Substitutions in a minibinder against a bacterial acyltransferase

Target acyltransferase: MEFINPSNISIGDNVVINKKVLLDGRGGKLVIGNNVDIAQEVNIWTLEHDVNDNMHKEKPGDVIIEDFVWIASRVTILPGVKIGKGAVVACGAVVTKDVPSLSIVGGIPARIIGYRKNNLSYKLDYSPWFQ

Starting minibinder: DHNSPNRLRLEYPYPGGKSLTWSYSVDLGQLIVRRKGKVSKADKKRADKEALKILAKRIPEMEAARQ

The two are predicted to dock like this:
Amino acid sequence: MEFINPSNISIGDNVVINKKVLLDGRGGKLVIGNNVDIAQEVNIWTLEHDVNDNMHKEKPGDVIIEDFVWIASRVTILPGVKIGKGAVVACGAVVTKDVPSLSIVGGIPARIIGYRKNNLSYKLDYSPWFQ
Amino acid sequence: DHNSPNRLRLEYPYPGGKSLTWSYSVDLGQLIVRRKGKVSKADKKRADKEALKILAKRIPEMEAARQ
Repeated sequence: MEFINPSNISIGDNVVINKKVLLDGRGGKLVIGNNVDIAQEVNIWTLEHDVNDNMHKEKPGDVIIEDFVWIASRVTILPGVKIGKGAVVACGAVVTKDVPSLSIVGGIPARIIGYRKNNLSYKLDYSPWFQ
Repeated sequence: DHNSPNRLRLEYPYPGGKSLTWSYSVDLGQLIVRRKGKVSKADKKRADKEALKILAKRIPEMEAARQ
């Protein structure tokens, strides 16, 4: 698990982050809300390089993960993306654009594949392994 | 065992039995962030900044020591 430039990262309450997750705060703010579940091997980038620039200039962007978002395993999130409240990102997706609230997105690049039927009244209350 | 070499818990207590807790297990590779009670936005921002600074340093060290 890796935090790059953690001073630009904020994480809300009742959040679970699983193994081999990378959180990048180099290019902008990474904001993670409440009741967020991030599965293993997820990479969240706030910095990339511009493929349309011959010098490969840095291309920064804030990332916002809203409340009740569930990010499945091996997802990649690119700079400048907002993932809307209660959205689900399917396993292996590459998210290049904003994800609407309560949508389910998948694929490379990620596209809407469904909608979540949930009133978002739950709390992620994982038992601490210390108890 | 709360203080095993494979686990790190950072607890930030506040008046009234309130707290912010960051718990990492290297065995599970899992970080859990919890709040007990209502903590001001300023107190949370301060605790989160300190906790993430510690975790960003300690987690790689703990993972490397597992080898």

All structures and binding outcomes here come from computer prediction, not measurement.

Is predicted binding diminished in the His2→Asn variant? No, it is about the same. The binder's loop histidine lies against target Phe130, whereas asparagine finds no lasting partner, and binder Ser23 also leaves Phe130. These contacts appear dispensable. The starting design remains the incumbent, the best so far.

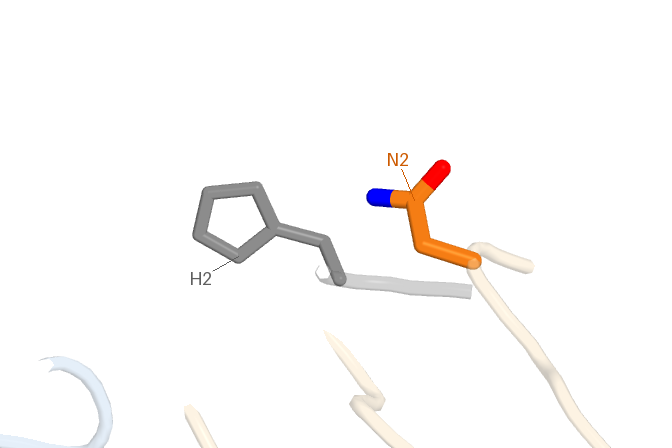
His2→Asn, with the old binder overlaid on the new pose and no target residue near enough to draw; close-ups show old side chains in gray, new ones in orange and target residues in blue. The close-ups each come from a single predicted structure, whose polar contacts are dashed; only those that persist from model to model count as bonds in the text.

Is modelled binding enhanced by Ser23→Phe/Gly29→Ile? No, it is greatly diminished, and the binder cannot be placed reliably. In the incumbent, Ser23 on the second strand touches target Phe130, and Gly29 on the third forms a backbone hydrogen bond with target Lys19. A branched side chain replacing glycine may disturb that pairing, though phenylalanine could also be responsible. Both are discarded.

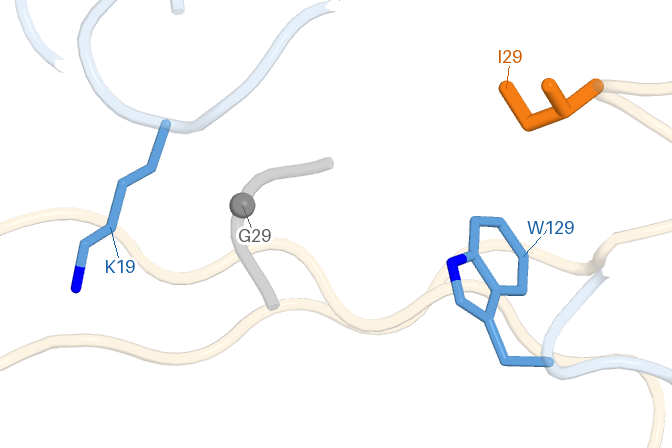
Gly29→Ile, overlaid on the earlier pose, with target Lys19 and Trp129.

Compared with the incumbent, does Ser23→Asp/Asp48→Asn improve predicted binding? Yes, it does. On the binder's helix, Asp48 only grazes target Ile11, but Asn48 hydrogen-bonds to the backbone of target Ile9 and Ile11 and rests against Ser10. An amide can donate hydrogen bonds as a carboxylate cannot, which plausibly suits this exposed backbone. Binder Leu52 also gains target Ile11, while Asp23 gives up target Phe130 and just brushes Pro128. Neither substitution is tested alone, and both carry forward.

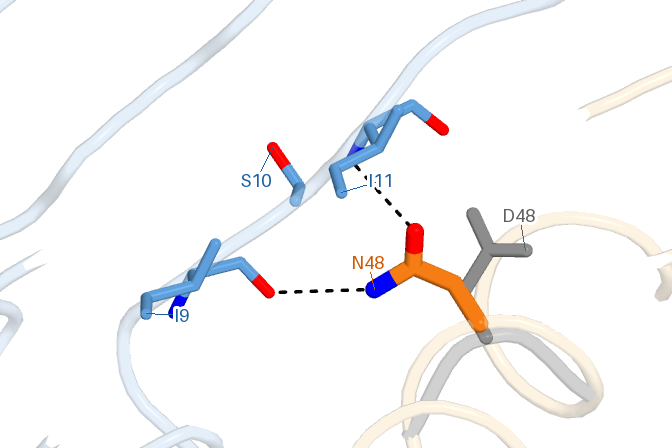
Asp48→Asn with target Ile9, Ser10 and Ile11.

Is the Leu20→Arg/Leu28→Arg variant expected to bind more strongly or more weakly? More weakly. Both leucines make only glancing contacts. Arg20, on the second strand, adds a salt bridge to target Asp13 and hydrogen bonds to the backbone of Ile11 and Gly12. Arg28, in a loop, lies against target Trp129 and bonds to its backbone. Binder Gln30 shifts its packing from target Val16 to Asn18. The added contacts do not explain the decline, and the incumbent stays.

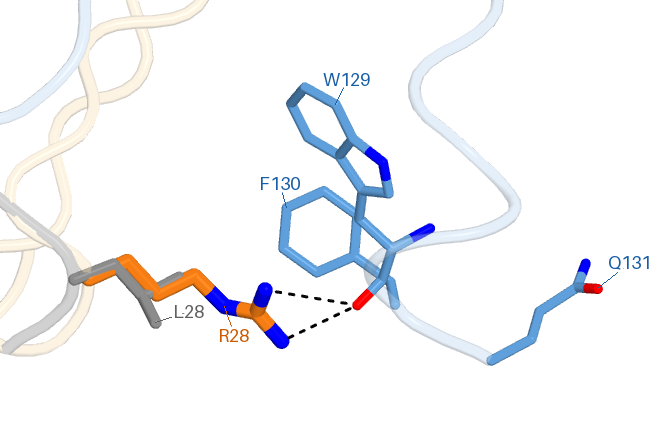
Leu28→Arg with target Trp129, Phe130 and Gln131.

What does Leu28→Met/Arg35→Tyr/Leu55→Val do to the modelled complex? It weakens it. Met28 reaches target Gln131, and helix residue Val55 meets target Phe3 more fully than leucine does, with binder Leu31 joining it. On the third strand, Tyr35 covers target Gly12 and Asp13 but cannot keep arginine's salt bridge to Asp13. Losing that charge pair may outweigh the extra packing, although this round cannot separate the effects. None is kept.

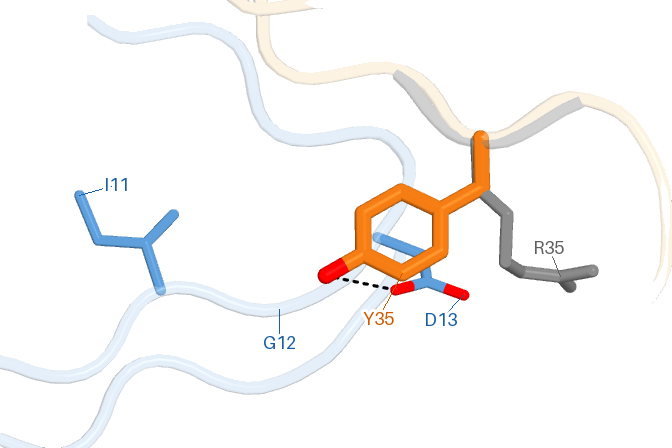
Arg35→Tyr with target Ile11, Gly12 and Asp13.

Is predicted binding diminished by Leu28→Pro? No, it is enhanced. Proline, like leucine, only skims target Lys19, so contacts do not account for the gain. Its ring restricts the backbone and may steady the loop leading into the binder's third strand, which pairs with the target. This variant becomes the incumbent.

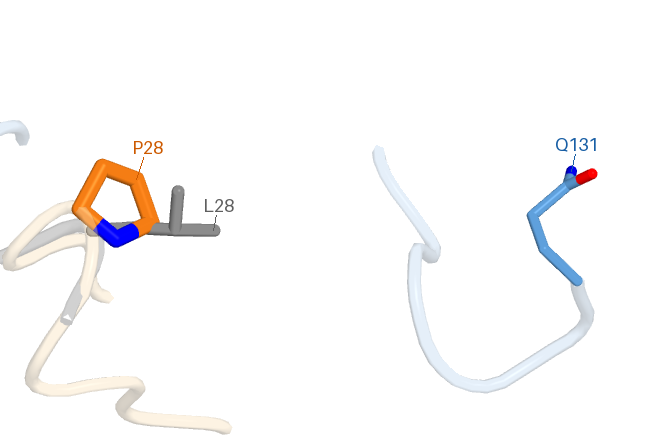
Leu28→Pro with target Gln131.

Does Val26→Leu enhance computed binding? No, binding is essentially unaltered. Neither side chain at this binder loop position holds a contact with the target, so the added bulk presumably has nothing to act on. Val26 stays.

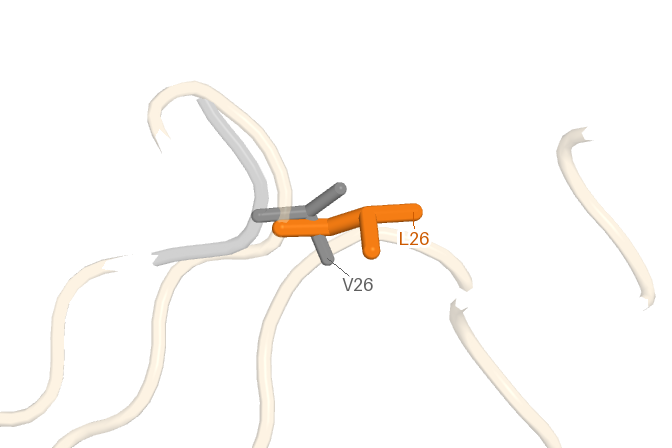
Val26→Leu, with no target residue near enough to draw.

Against the incumbent, has modelled binding improved with Trp22→Tyr/Arg34→Ala/Pro60→Lys? Yes, it has. In the helix, Pro60 hardly reaches target Met1, whereas Lys60 lies along target Glu2 and forms a salt bridge. Removing proline may also regularize the helix. On the strands, Tyr22 lightly touches target Ile11 where tryptophan has no steady contact, and Ala34 trades arginine's packing against target Tyr126 for a faint contact with Asn14. Binder Lys44 also settles against target Gly12, bonding to its backbone and that of Ile11. The credit cannot be divided, and all three carry forward.

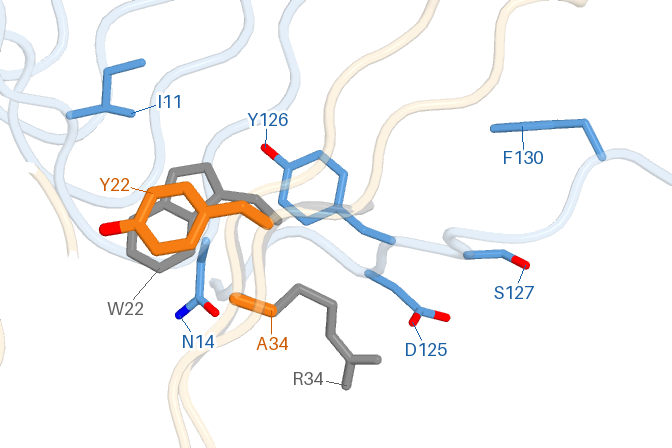
Arg34→Ala and Trp22→Tyr with target Ile11, Asn14 and Tyr126 among the surrounding residues.

Is predicted binding stronger or weaker with Arg9→His/Asp23→Asn/Ala34→Met? Neither; it is about equal. Binder strand positions 9 and 23 stay clear of the target before and after. Met34 makes fuller contact with target Asn14, while binder Lys60 loses target Glu2. Either these changes offset each other or neither matters much. The incumbent is retained.

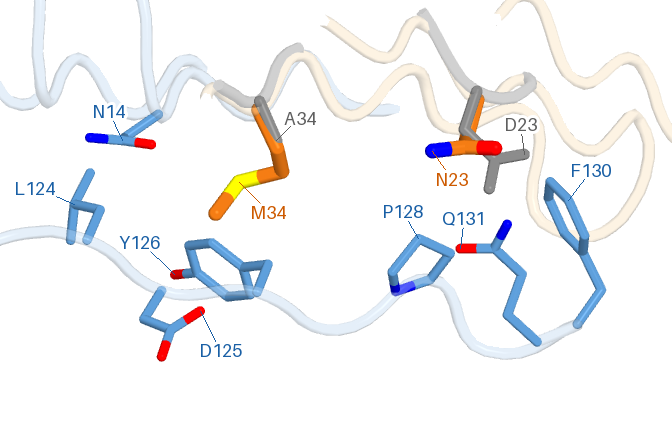
Ala34→Met and Asp23→Asn with target Asn14 and residues from Leu124 to Gln131.

What does Tyr24→Phe do to the predicted strength of the complex? It weakens it sharply, leaving no trustworthy placement for the binder. Tyr24, on the second strand, rests against target Met1. Phenylalanine keeps the ring and lacks only the hydroxyl, so that group appears important, perhaps to the binder's own fold. The target contact alone does not explain so large a loss. Tyr24 stays.

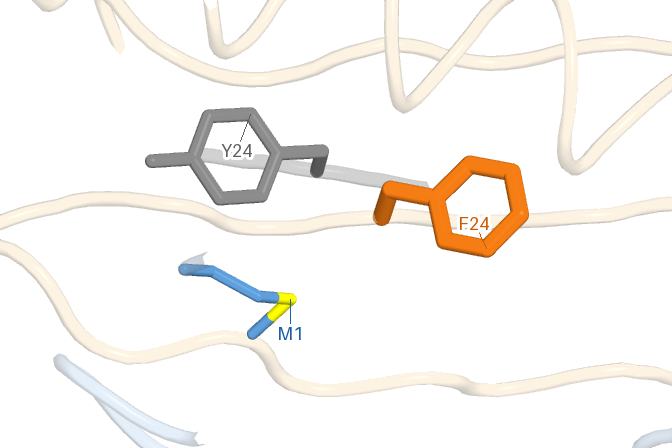
Tyr24→Phe, overlaid on the earlier pose, with target Met1.

Is computed binding diminished in the Arg7→Gln/Asn48→Ser/Lys53→Tyr variant? Yes, severely. Gln7 on the first strand gains only a passing touch of target Phe130, and helix position 53 grazes target Pro6 with either side chain. Ser48 still bonds to the backbone of target Ile11 but loses asparagine's packing against Ser10. Binder Lys44 lets go of target Ile11 and Gly12, leaning on Asp13 instead. The shorter serine may loosen this part of the helix, though its effect is not isolated. All are dropped.

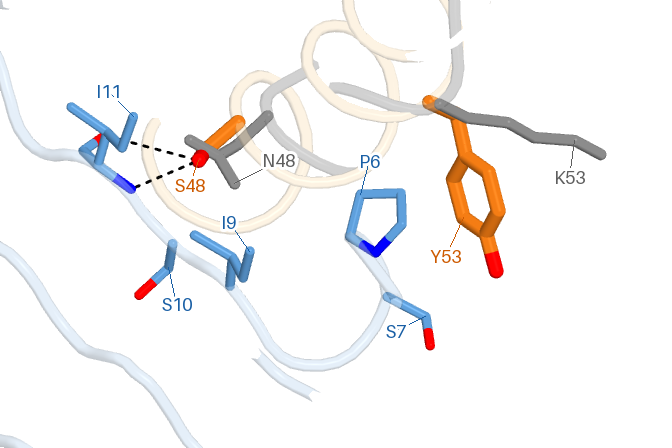
Asn48→Ser and Lys53→Tyr with target Pro6, Ser7, Ile9, Ser10 and Ile11.

Is predicted binding enhanced by Ala56→Tyr? No, it is diminished. Both side chains meet target Phe3 and Pro6, but with tyrosine, binder Lys60, one helical turn away, loses its packing and salt bridge with target Glu2. The large ring probably nudges the helix off a surface that alanine already fits. Alanine is kept.

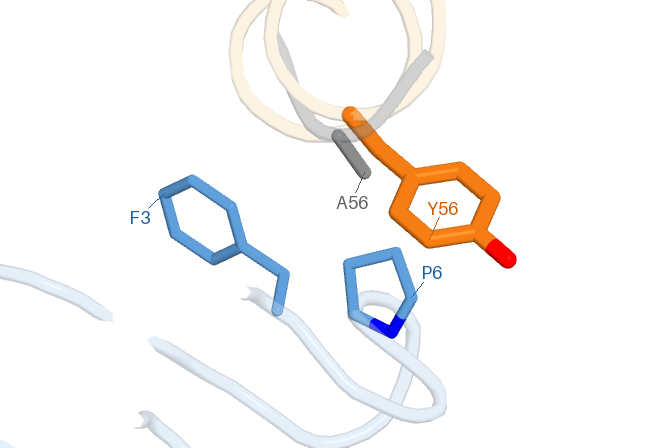
Ala56→Tyr with target Phe3 and Pro6.

Relative to the incumbent, does Val33→Thr improve modelled binding? No, binding declines steeply, and no dependable pose emerges. Val33, on the third strand, presses against target Ile11 while its backbone pairs with target Asn14 and Val15. Threonine has nearly the same shape but swaps a methyl for a hydroxyl, and burying that polar group beside isoleucine is likely costly. Valine stays.

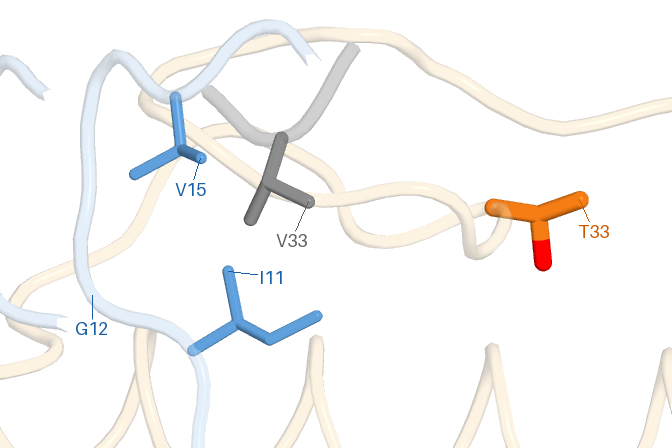
Val33→Thr, overlaid on the earlier pose, with target Ile11, Gly12 and Val15.

Is Arg7→Leu/Ile32→Asn/Ala34→Thr expected to give stronger or weaker binding? Weaker. Binder position 7 remains out of contact, and Thr34 touches target Asn14 as lightly as alanine does. The clearest change is that Asn32 loses isoleucine's packing against target Tyr126 and merely brushes Val15 and Val16. Asparagine is more polar and less suited to a strand, making it the likeliest cause, though not a proven one. The incumbent stands.

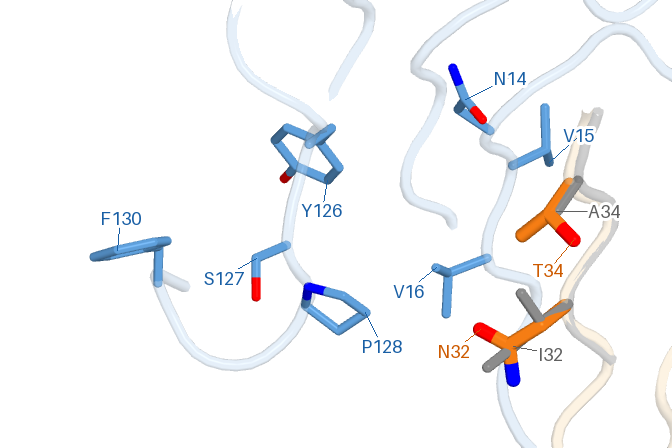
Ile32→Asn and Ala34→Thr with target Asn14, Val15, Val16 and Tyr126 among the surrounding residues.

What does Asp23→Met/Leu52→Ala do to the computed complex? It weakens it greatly. Binder position 23 has no steady contact either way. Leu52, however, reaches from the helix into the hydrophobic patch of target Phe3, Ile9 and Ile11, whereas alanine meets only Pro6. Binder Leu55 picks up target Phe3, but Lys44 loses its bond to target Ile11 and Lys60 loses target Glu2. Emptying the patch probably unseats the helix, although methionine may contribute. Both are rejected.

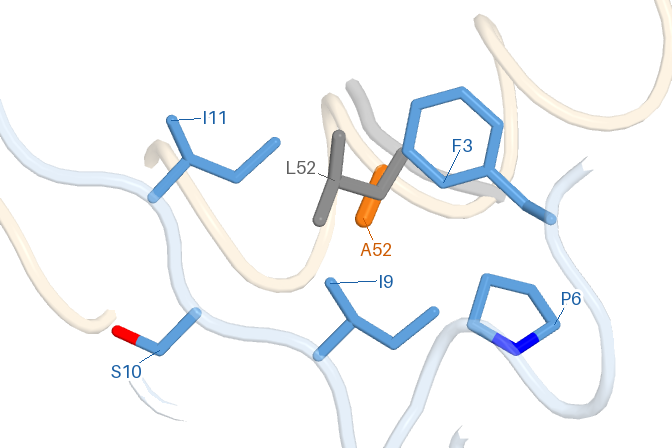
Leu52→Ala with target Phe3, Pro6, Ile9, Ser10 and Ile11.

Is predicted binding diminished by Ala34→Arg/Lys44→Arg? Yes, it is. Arg34 gains a hydrogen bond to target Asn14. On the helix, Arg44 keeps the salt bridge to target Asp13 and bonds to the target's Asn34, but gives up lysine's packing against Gly12 and backbone bonds to Ile11 and Gly12. Lysine's compact tip may fit there better than arginine's broad one, though either substitution could be at fault. Neither is kept.

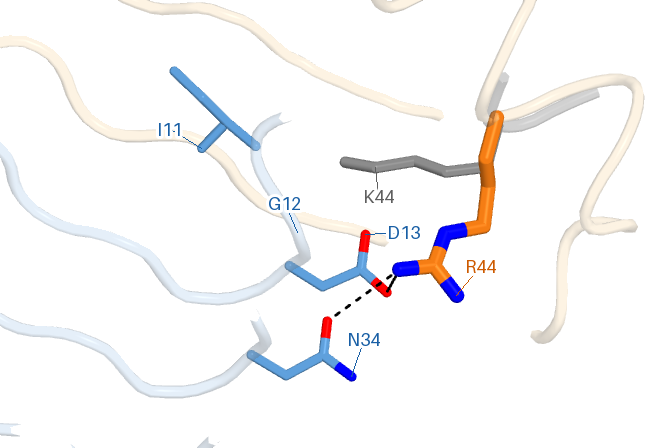
Lys44→Arg with target Ile11, Gly12, Asp13 and Asn34.

The best design overall carries Trp22→Tyr/Ser23→Asp/Leu28→Pro/Arg34→Ala/Asp48→Asn/Pro60→Lys. It is predicted to bind far better than the starting design, with a confidently modelled interface.

Final minibinder: DHNSPNRLRLEYPYPGGKSLTYDYSVDPGQLIVARKGKVSKADKKRANKEALKILAKRIKEMEAARQ

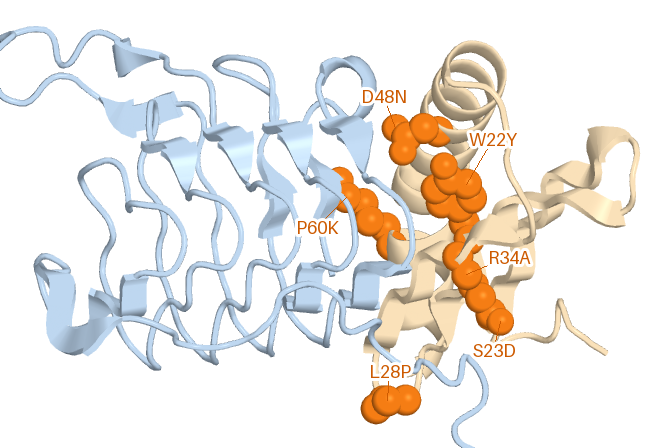
The final complex, with the target pale blue, the binder pale orange and side chains that differ from the start as orange spheres.

The predictions favor a binder that meets the target's N-terminal stretch with both a strand and a helix. On the strand, Gly29, Leu31 and Val33 pair with the target backbone between Asn14 and Lys19, preceded by proline at 28. Hydrophobic side chains suit positions 31, 32 and 33, facing target Met1 and Ile17, Tyr126, and Ile11 respectively, and Arg35 supplies a positive charge for target Asp13. The neighboring strand needs Tyr24 with its hydroxyl.

On the helix, the predictions favor leucine at 52 for target Phe3, Ile9 and Ile11, a small residue at 56, and asparagine at 48 and lysine at 44 for the backbone around target Ile11. Lys60 complements target Glu2, though that bridge may not be essential. They disfavor polar residues at 32 or 33, bulk at 56 and possibly 29, and shortening 48 or 52. Extra contacts with the target's C-terminal tail bring no evident predicted benefit.